A nanobody for an AB hydrolase-1 domain-containing protein from Mesotoga, one variant at a time

The target is an AB hydrolase-1 domain-containing protein from unclassified Mesotoga, and the sequence shown may be one domain of it.

Target sequence, numbered from its first residue: MKNSVLAVIALLSTSLFAQDVPELYSAPVKKVQVGEIEMAYKVFGKGSPLLMIAGYGSPLESWDPYVVSALSKEFTVIVFDNRGIGRSTTSNATPSIELFAKGAADLVRTIGFEKVSVMG

Starting nanobody, numbered straight through in the same way: QVQLVESGGGLVQAGGSLRLSCAASGRTSSIFAMGWFRQAPGKEREIVGAIDWEEGSTYYADSVRGRVTISRDYAQNTVYLQMNSLKPEDTAVYYCAADIVYTLLEGLGEEDFDYWGQGTQVTVSS

Predicted complex (target, then binder):
């Protein structure tokens, strides 16, 4: 029946477009000063804080947005651009794992979290 | 840490107006939204409204819509609550609150705010 099929297609289309922008994309970027650099991050969701550390050279948008959305239902998710990545700046400091780890830890404290779980 | 200090409370006649201020200090660069709440005697604390810190867009609870305005001075880290046409039922302790986690304004509830002020008393006499 033409009307029944059109109603189903319209309902599905409306639901997909109206409701499904992932928070990874729709949440605003914040920037804060962390030592010598400015670090860009997003934070959203409800629950215990979870810091998500992307692979080397990967900006915060590199995460699968639907995995992040699922996590945000159980955690307050923190995603960020590490030193020299995406919207974060860099400095003359020699790159090292210690420098990147310190930056991530300093970001967490700067935005107001004392303890976070970490995943990478 | 964010510290919030309310001021501007007091006694006002019904029909009058009052402006509350809330000064934020500490790590204020992480604030997404500021909110105003109130708690009347014997009642649960309820939202009055909220403001998106960066954009300045606002949300107001239905119980106060049209009678209050929230604004901010971004440079001074201060949010204001202008209340007009005050009624005795507006008598309450008014609290300022700050949210450091992104949520849409109309979806904000008490549990979404991370830092709270000590409150300022507003008393509206008939």
């Amino acid at each position: 029946m033409k009307n029944s099929v059109l109603a189903v297609i319209a309902l599905l289309s409306t639901s997909l477009f109206a409701q499904d922008v992932p928070e990874l994309y729709s949440a605003p970027v914040k920037k804060v000063q962390v030592g010598e650099i400015e670090m860009a991050y997003k934070v959203f969701g409800k629950g215990s804080p979870l810091l998500m550390i992307a692979g080397y050279g990967s900006p915060l948008e590199s995460w699968d947005p639907y995995v992040v959305s699922a996590l945000s239902k159980e955690f307050t998710v923190i995603v960020f651009d590490n030193r020299g990545i995406g919207r974060s700046t860099t400095s003359n400091a020699t790159p090292s794992i210690e420098l990147f780890a310190k930056g991530a830890a300093d970001l967490v404290r700067t935005i107001g979290f004392e303890k976070v779980s970490v995943m990478g | 840490q964010v510290q919030l200090v309310e001021s501007g409370g007091g006694l006002v006649q019904a029909g009058g107006s009052l402006r509350l201020s809330c000064a934020a200090s500490g790590r204020t660069s992480s604030i997404f939204a500021m909110g105003w709440f109130r708690q009347a005697p014997g009642k649960e604390r309820e939202i009055v409204g909220a403001i998106d810190w960066e954009e300045g867009s606002t949300y107001y609870a239905d119980s106060v819509r049209g009678r209050v305005t929230i604004s901010r001075d971004y440079a001074q880290n201060t949010v204001y609550l202008q209340m007009n046409s005050l009624k005795p039922e507006d008598t309450a302790v008014y609290y300022c609150a700050a949210d450091i986690v992104y949520t849409l304004l109309e979806g904000l509830g008490e549990e979404d705010f991370d830092y709270w002020g000590q409150g300022t008393q507003v008393t509206v006499s008939s």

No laboratory binding measurement enters into what follows; structures and outcomes alike are computed predictions.

Does D112Y, a substitution in the binder's CDR3 loop, compromise binding relative to the parent sequence, which here is the starting design?

Result: Yes, it is predicted to compromise it, and by a large margin. In the parent, the binder's D112 forms a salt bridge with the target's K46. Tyrosine has no negative charge to offer that lysine, which probably explains much of the loss. The model does not settle on a trustworthy placement for the variant, so no replacement contact can be read. The parent sequence keeps D112.

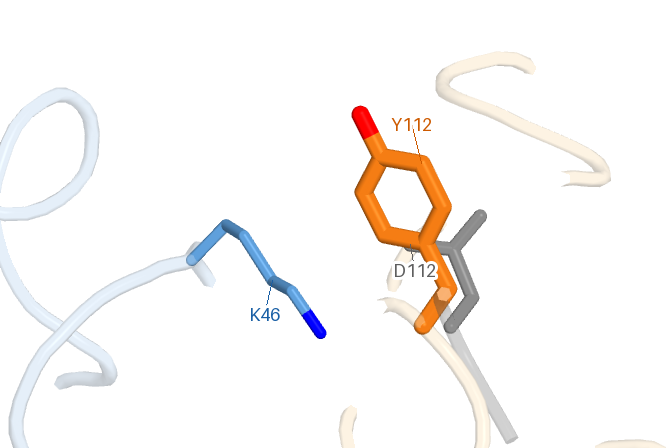
Close-up of D112Y, with the old side chain in gray, the new one in orange and the target's K46 in blue. These views use one predicted model apiece and draw its polar contacts as dashes; the discussion ignores those that don't recur across predictions.

If we introduced I100L, also in CDR3, should we expect the binder to improve?

Result: No, expect a large decline. I100 of the binder packs against the target's G112 and F113, a small nonpolar contact. Leucine is just as greasy and has the same number of atoms, but it branches at a different point, so the inference is that this spot is sensitive to side-chain shape. The contacts alone do not show why the cost is so great, because the variant's predicted pose is unreliable. I100 stays.

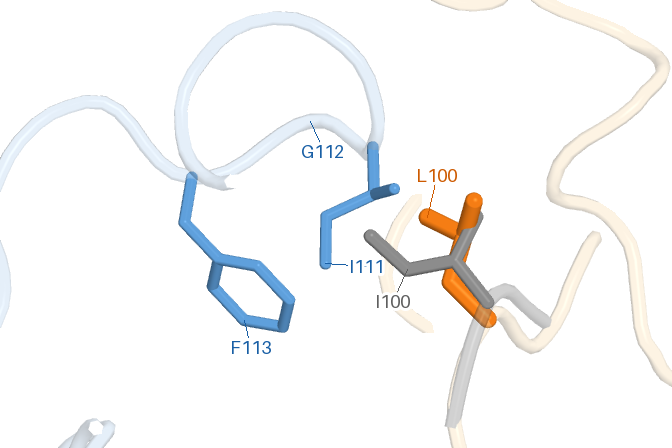
Close-up of I100L beside the target's I111, G112 and F113.

Is the S29G/I31V/F32I variant, with three substitutions in CDR1, worse at binding the target than the parent sequence?

Result: Yes, it is predicted to be far worse. In the parent, S29 and I31 each use their backbone to hydrogen-bond with the target's K30, while the ring of F32 packs on the target's P28, K30 and V43. Isoleucine at 32 stays nonpolar but gives up the aromatic ring, which may matter here. Still, the three changes arrive together, the modelled pose is uncertain, and none can be blamed alone. All three are dropped.

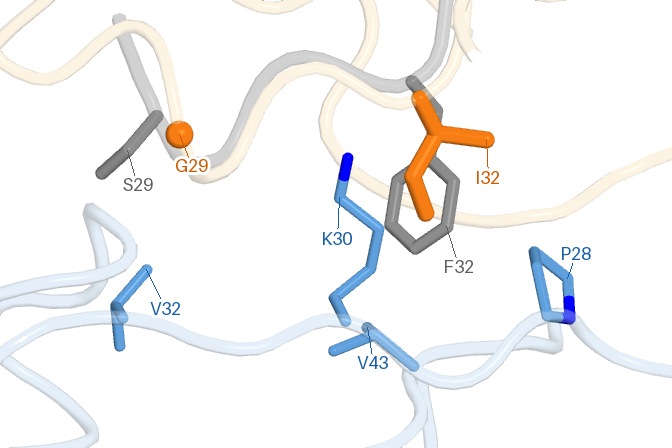
Close-up of F32I and S29G near the target's P28, K30, V32 and V43.

Would you be so kind as to tell me whether the D112S variant binds the target more tightly or more loosely than the parent sequence does?

Result: More loosely, unfortunately, according to the prediction; the drop is plain, though smaller than the one for D112Y. Serine is small and polar but uncharged, so the salt bridge to the target's K46 disappears and nothing lasting takes its place. A hydrogen bond between the binder's Q1, in the framework, and the target's E114 is lost as well. The likely reason for the decline is the missing negative charge. D112 remains in the parent sequence.

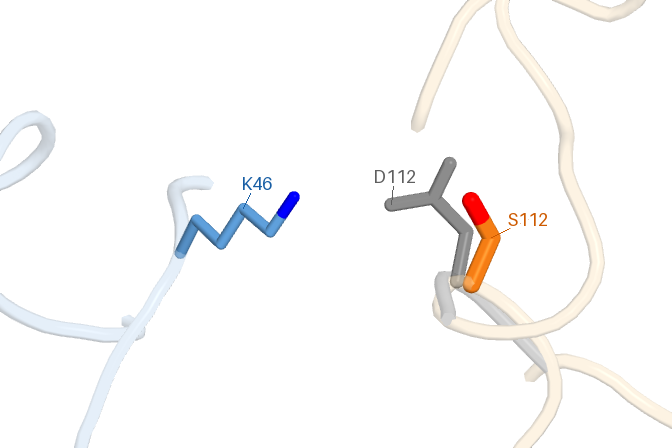
Close-up of D112S and the target's K46.

Rate Y115P, near the end of CDR3, as positive, negative or null for affinity.

Result: Negative, most likely, and strongly so in the prediction. Y115 makes only light contact with the target's G112 in the parent, so lost contact is a thin explanation for so large an effect. Proline is rigid and lacks the aromatic ring, and it may disturb the loop itself; that is an inference, since the variant has no dependable modelled pose. Y115 is retained.

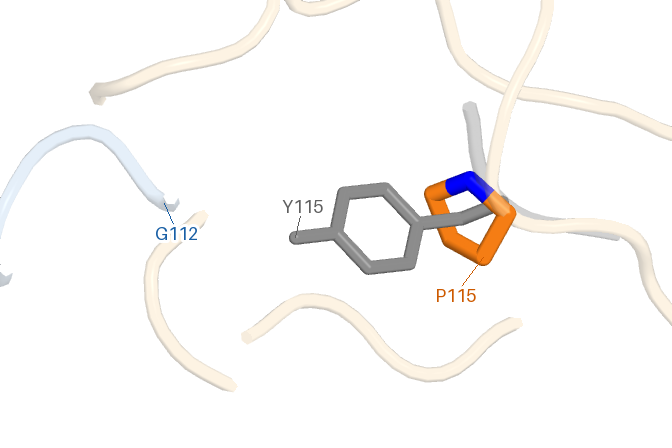
Close-up of Y115P, the variant laid onto the earlier design's pose, with the target's G112.

Does R27T/I31Y/F32Y, a triple substitution in CDR1, compromise binding relative to the parent sequence?

Result: No, it is a plain improvement by prediction. Y32 still packs on the target's P28 and K30, and its side chain now hydrogen-bonds to the backbone of P28 and V43. Y31 keeps the backbone hydrogen bond to K30. There are losses too: T27 gives up R27's hydrogen bond to the backbone of the target's R109 and has only slight contact with V32 and T110, Q1 loses its bond to E114, and Y102 no longer packs on F44. A plausible reason for the gain is that tyrosine at 32 adds a polar group while keeping the ring, but the three substitutions are not separated. All three are carried forward into the new parent sequence.

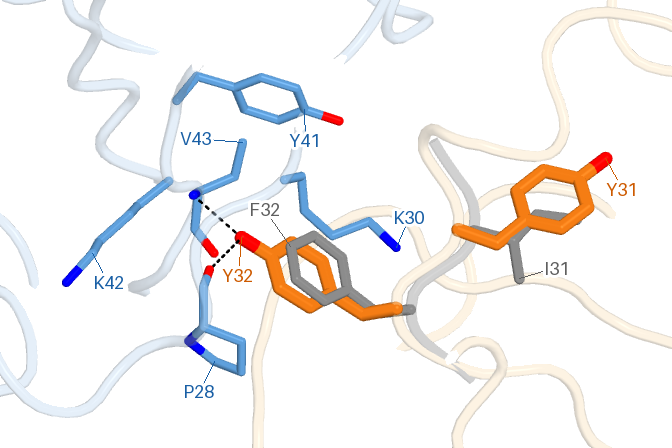
Close-up of F32Y and I31Y with the target's P28, K30, Y41, K42 and V43.

If we introduced Y32R/Y102H/Y115R, one substitution in CDR1 and two in CDR3, should we expect the binder to improve?

Result: No, expect a steep decline. In the parent, Y32 has the contacts just described, Y102 packs on the target's A27 and P28 and pairs backbone to backbone with V43, and the side chain of Y115 now hydrogen-bonds to the backbone of G112. The variant swaps all three tyrosines, two of them for positively charged arginines, on a target surface that already presents the lysine K30. Repulsion is a possible cause, but the model gives no firm pose and the changes cannot be told apart. None is kept.

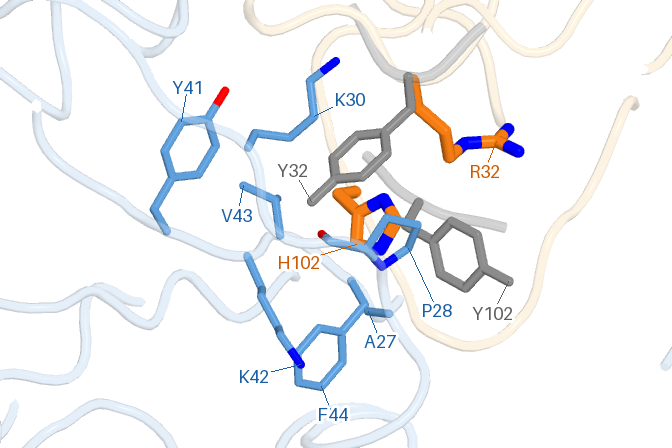
Close-up of Y102H and Y32R, the variant laid onto the earlier design's pose, with the target's A27, P28, K30, Y41, K42, V43 and F44.

Is the S30V/Y102M/Y115L variant worse at binding the target than the parent sequence?

Result: Yes, much worse in the prediction. S30, in CDR1, packs on the target's I111 and hydrogen-bonds through its side chain to that residue's backbone; Y102 and Y115 are as before. Valine, methionine and leucine are all nonpolar, so none can replace the hydrogen-bonding side chains it displaces, which may contribute. With no credible pose for the variant, the share of each substitution stays unknown. The parent sequence is unchanged.

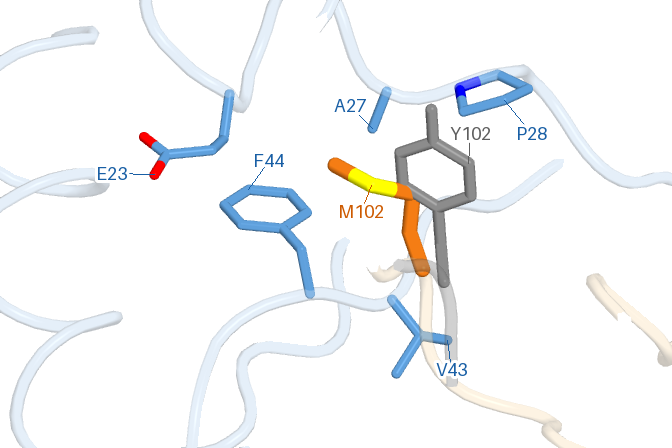
Close-up of Y102M near the target's E23, A27, P28, V43 and F44.

Would you be so kind as to tell me whether the D112L variant binds the target more tightly or more loosely than the parent sequence does?

Result: More loosely, and by a wide margin, the prediction says. D112 again starts from a salt bridge with the target's K46. Leucine is nonpolar and uncharged, so it cannot keep that bond. Tyrosine, serine and leucine differ in size and polarity, yet all lack the negative charge and all are predicted to be worse, which supports charge as the common reason. D112 stays in place.

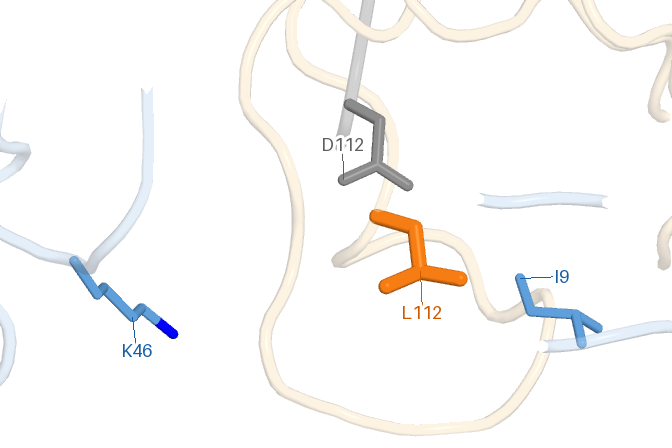
Close-up of D112L with the target's I9 and K46.

Rate Y32R, now on its own, as positive, negative or null for affinity.

Result: Negative, most likely, with a large predicted loss. Y32 packs on the target's P28 and K30 and hydrogen-bonds to the backbone of P28 and V43. Arginine lacks the ring and brings a positive charge close to the positive K30, a likely source of trouble, although the variant's placement is too uncertain to confirm it. This single change is enough for a severe decline, so the earlier triple containing it says little about Y102H or Y115R. Y32 is kept.

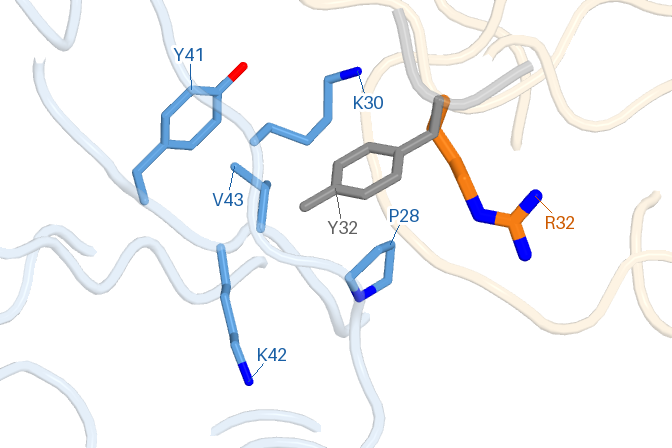
Close-up of Y32R with the target's P28, K30, Y41, K42 and V43.

Does S29F/Y32N/I100T, spread over CDR1 and CDR3, compromise binding relative to the parent sequence?

Result: Yes, severely, by prediction. Before the change, S29 makes a backbone hydrogen bond to the target's K30, Y32 has its packing and hydrogen bonds, and I100 packs on G112 and F113. Asparagine has no ring and threonine is more polar than isoleucine, so both probably weaken nonpolar packing. The three effects cannot be divided, and the modelled pose is not reliable. All three substitutions are set aside.

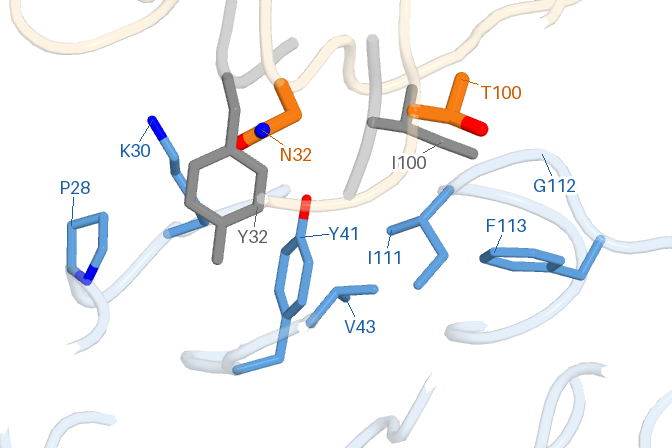
Close-up of Y32N and I100T with the target's P28, K30, Y41, V43, I111, G112 and F113.

If we introduced S29Y alone, should we expect the binder to improve?

Result: No, expect a plain decline, though not among the largest. Y29 keeps the backbone hydrogen bond to the target's K30, so the listed contact does not explain the result. Tyrosine is much bulkier than serine, and its size may be awkward here, but that is only a guess. S29 remains.

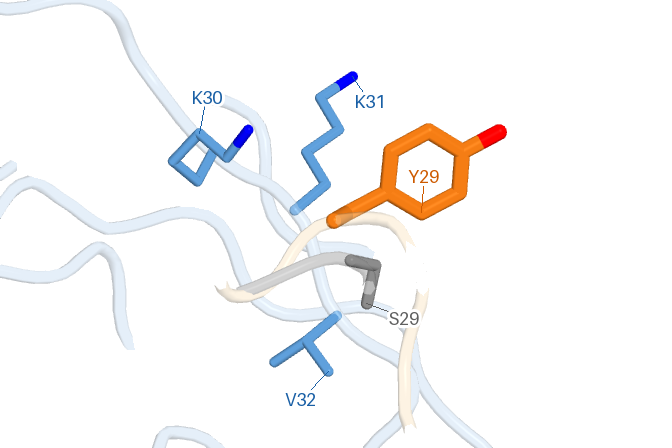
Close-up of S29Y with the target's K30, K31 and V32.

Is the V101L variant, altered in CDR3, worse at binding the target than the parent sequence?

Result: Yes, it is predicted to be far worse. V101 packs on the target's V43, F44 and T76. Leucine is also nonpolar but slightly larger, so the inference is that this contact has little room to spare. The variant's pose is not well determined, and its new contacts are unknown. V101 is retained.

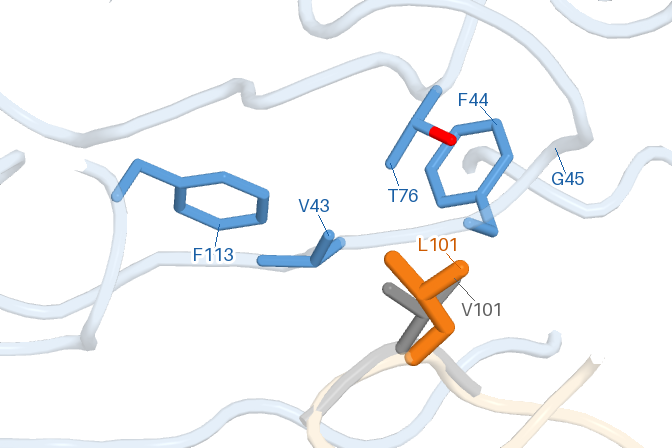
Close-up of V101L, the variant laid onto the earlier design's pose, with the target's V43, F44, G45, T76 and F113.

Would you be so kind as to tell me whether the Y102W variant binds the target more tightly or more loosely than the parent sequence does?

Result: More tightly than the parent, by a plain predicted margin. W102 keeps what Y102 had: packing on the target's A27 and P28, and backbone-to-backbone hydrogen bonding with V43. Since the listed contacts are the same, they do not account for the gain; tryptophan's larger aromatic surface may simply fill the same place better. Y102W joins the parent sequence.

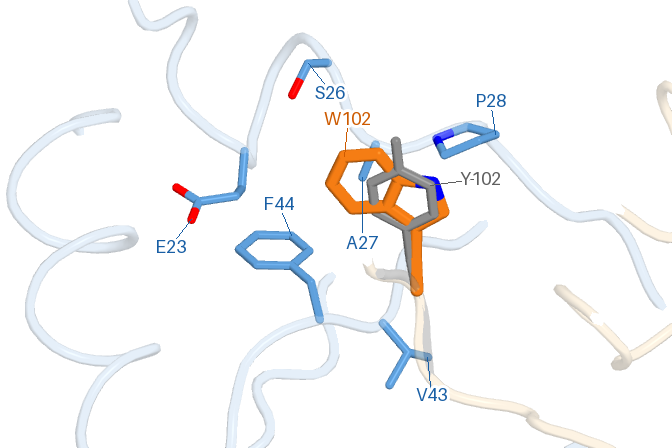
Close-up of Y102W with the target's E23, S26, A27, P28, V43 and F44.

Rate G107E, in the middle of CDR3, as positive, negative or null for affinity.

Result: Positive, most likely, with a plain predicted gain. Neither G107 nor E107 holds a lasting contact with the target, so the contacts offer no explanation. The added negative charge could help at a distance, as the target presents lysines, or the loop itself could behave differently; the prediction does not decide. G107E is carried forward.

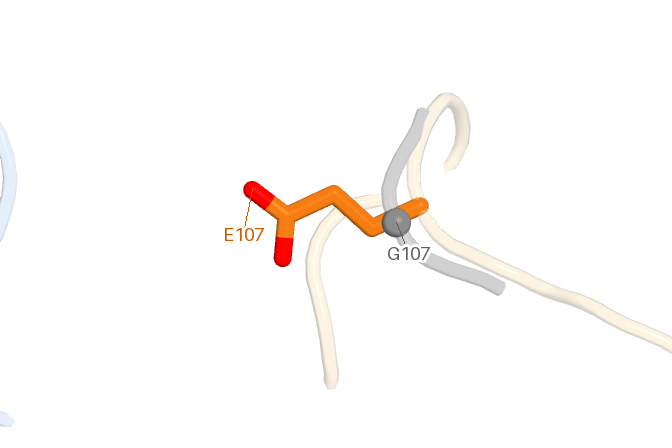
Close-up of G107E, where no target residue is close enough to be drawn.

The best design overall is this last variant, which carries R27T/I31Y/F32Y/Y102W/G107E and is predicted to be far better than the starting nanobody.

Final sequence: QVQLVESGGGLVQAGGSLRLSCAASGTTSSYYAMGWFRQAPGKEREIVGAIDWEEGSTYYADSVRGRVTISRDYAQNTVYLQMNSLKPEDTAVYYCAADIVWTLLEELGEEDFDYWGQGTQVTVSS

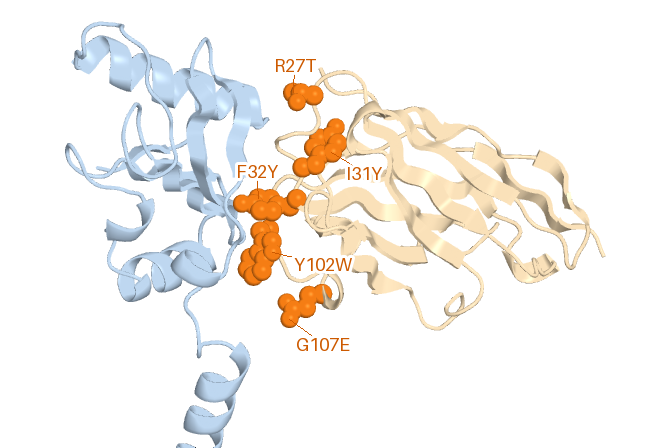
The whole final complex, with the target in pale blue, the binder in pale orange and the side chains that differ from the start shown as orange spheres.

What, then, does this target want from a binder? The predictions favor a negative charge facing the target's K46: D112 fills that role beside E111, which bridges to the same lysine, and every uncharged replacement tried at 112 is worse. E54 makes a similar salt bridge with K30, though it is never varied. Around the target's A27, P28 and V43, aromatic side chains look best. Tryptophan at 102 is favored over tyrosine on its own evidence; tyrosine at 32 is favored only as part of a triple, while arginine there is clearly disfavored.

Against the target's G112 and F113, and against V43, F44 and T76, the predictions favor keeping I100 and V101 exactly, since even a change to leucine is costly at either place. A small serine suits position 29 better than tyrosine, and Y115 should not become proline. The substitutions at S30 were tried only in company, so their lesson stays open, as does the reason G107E helps. Above all, avoid giving up the charge at 112, placing a positive charge at 32, or reshaping the nonpolar contacts at 100 and 101. Whether any of these designs truly binds remains unknown.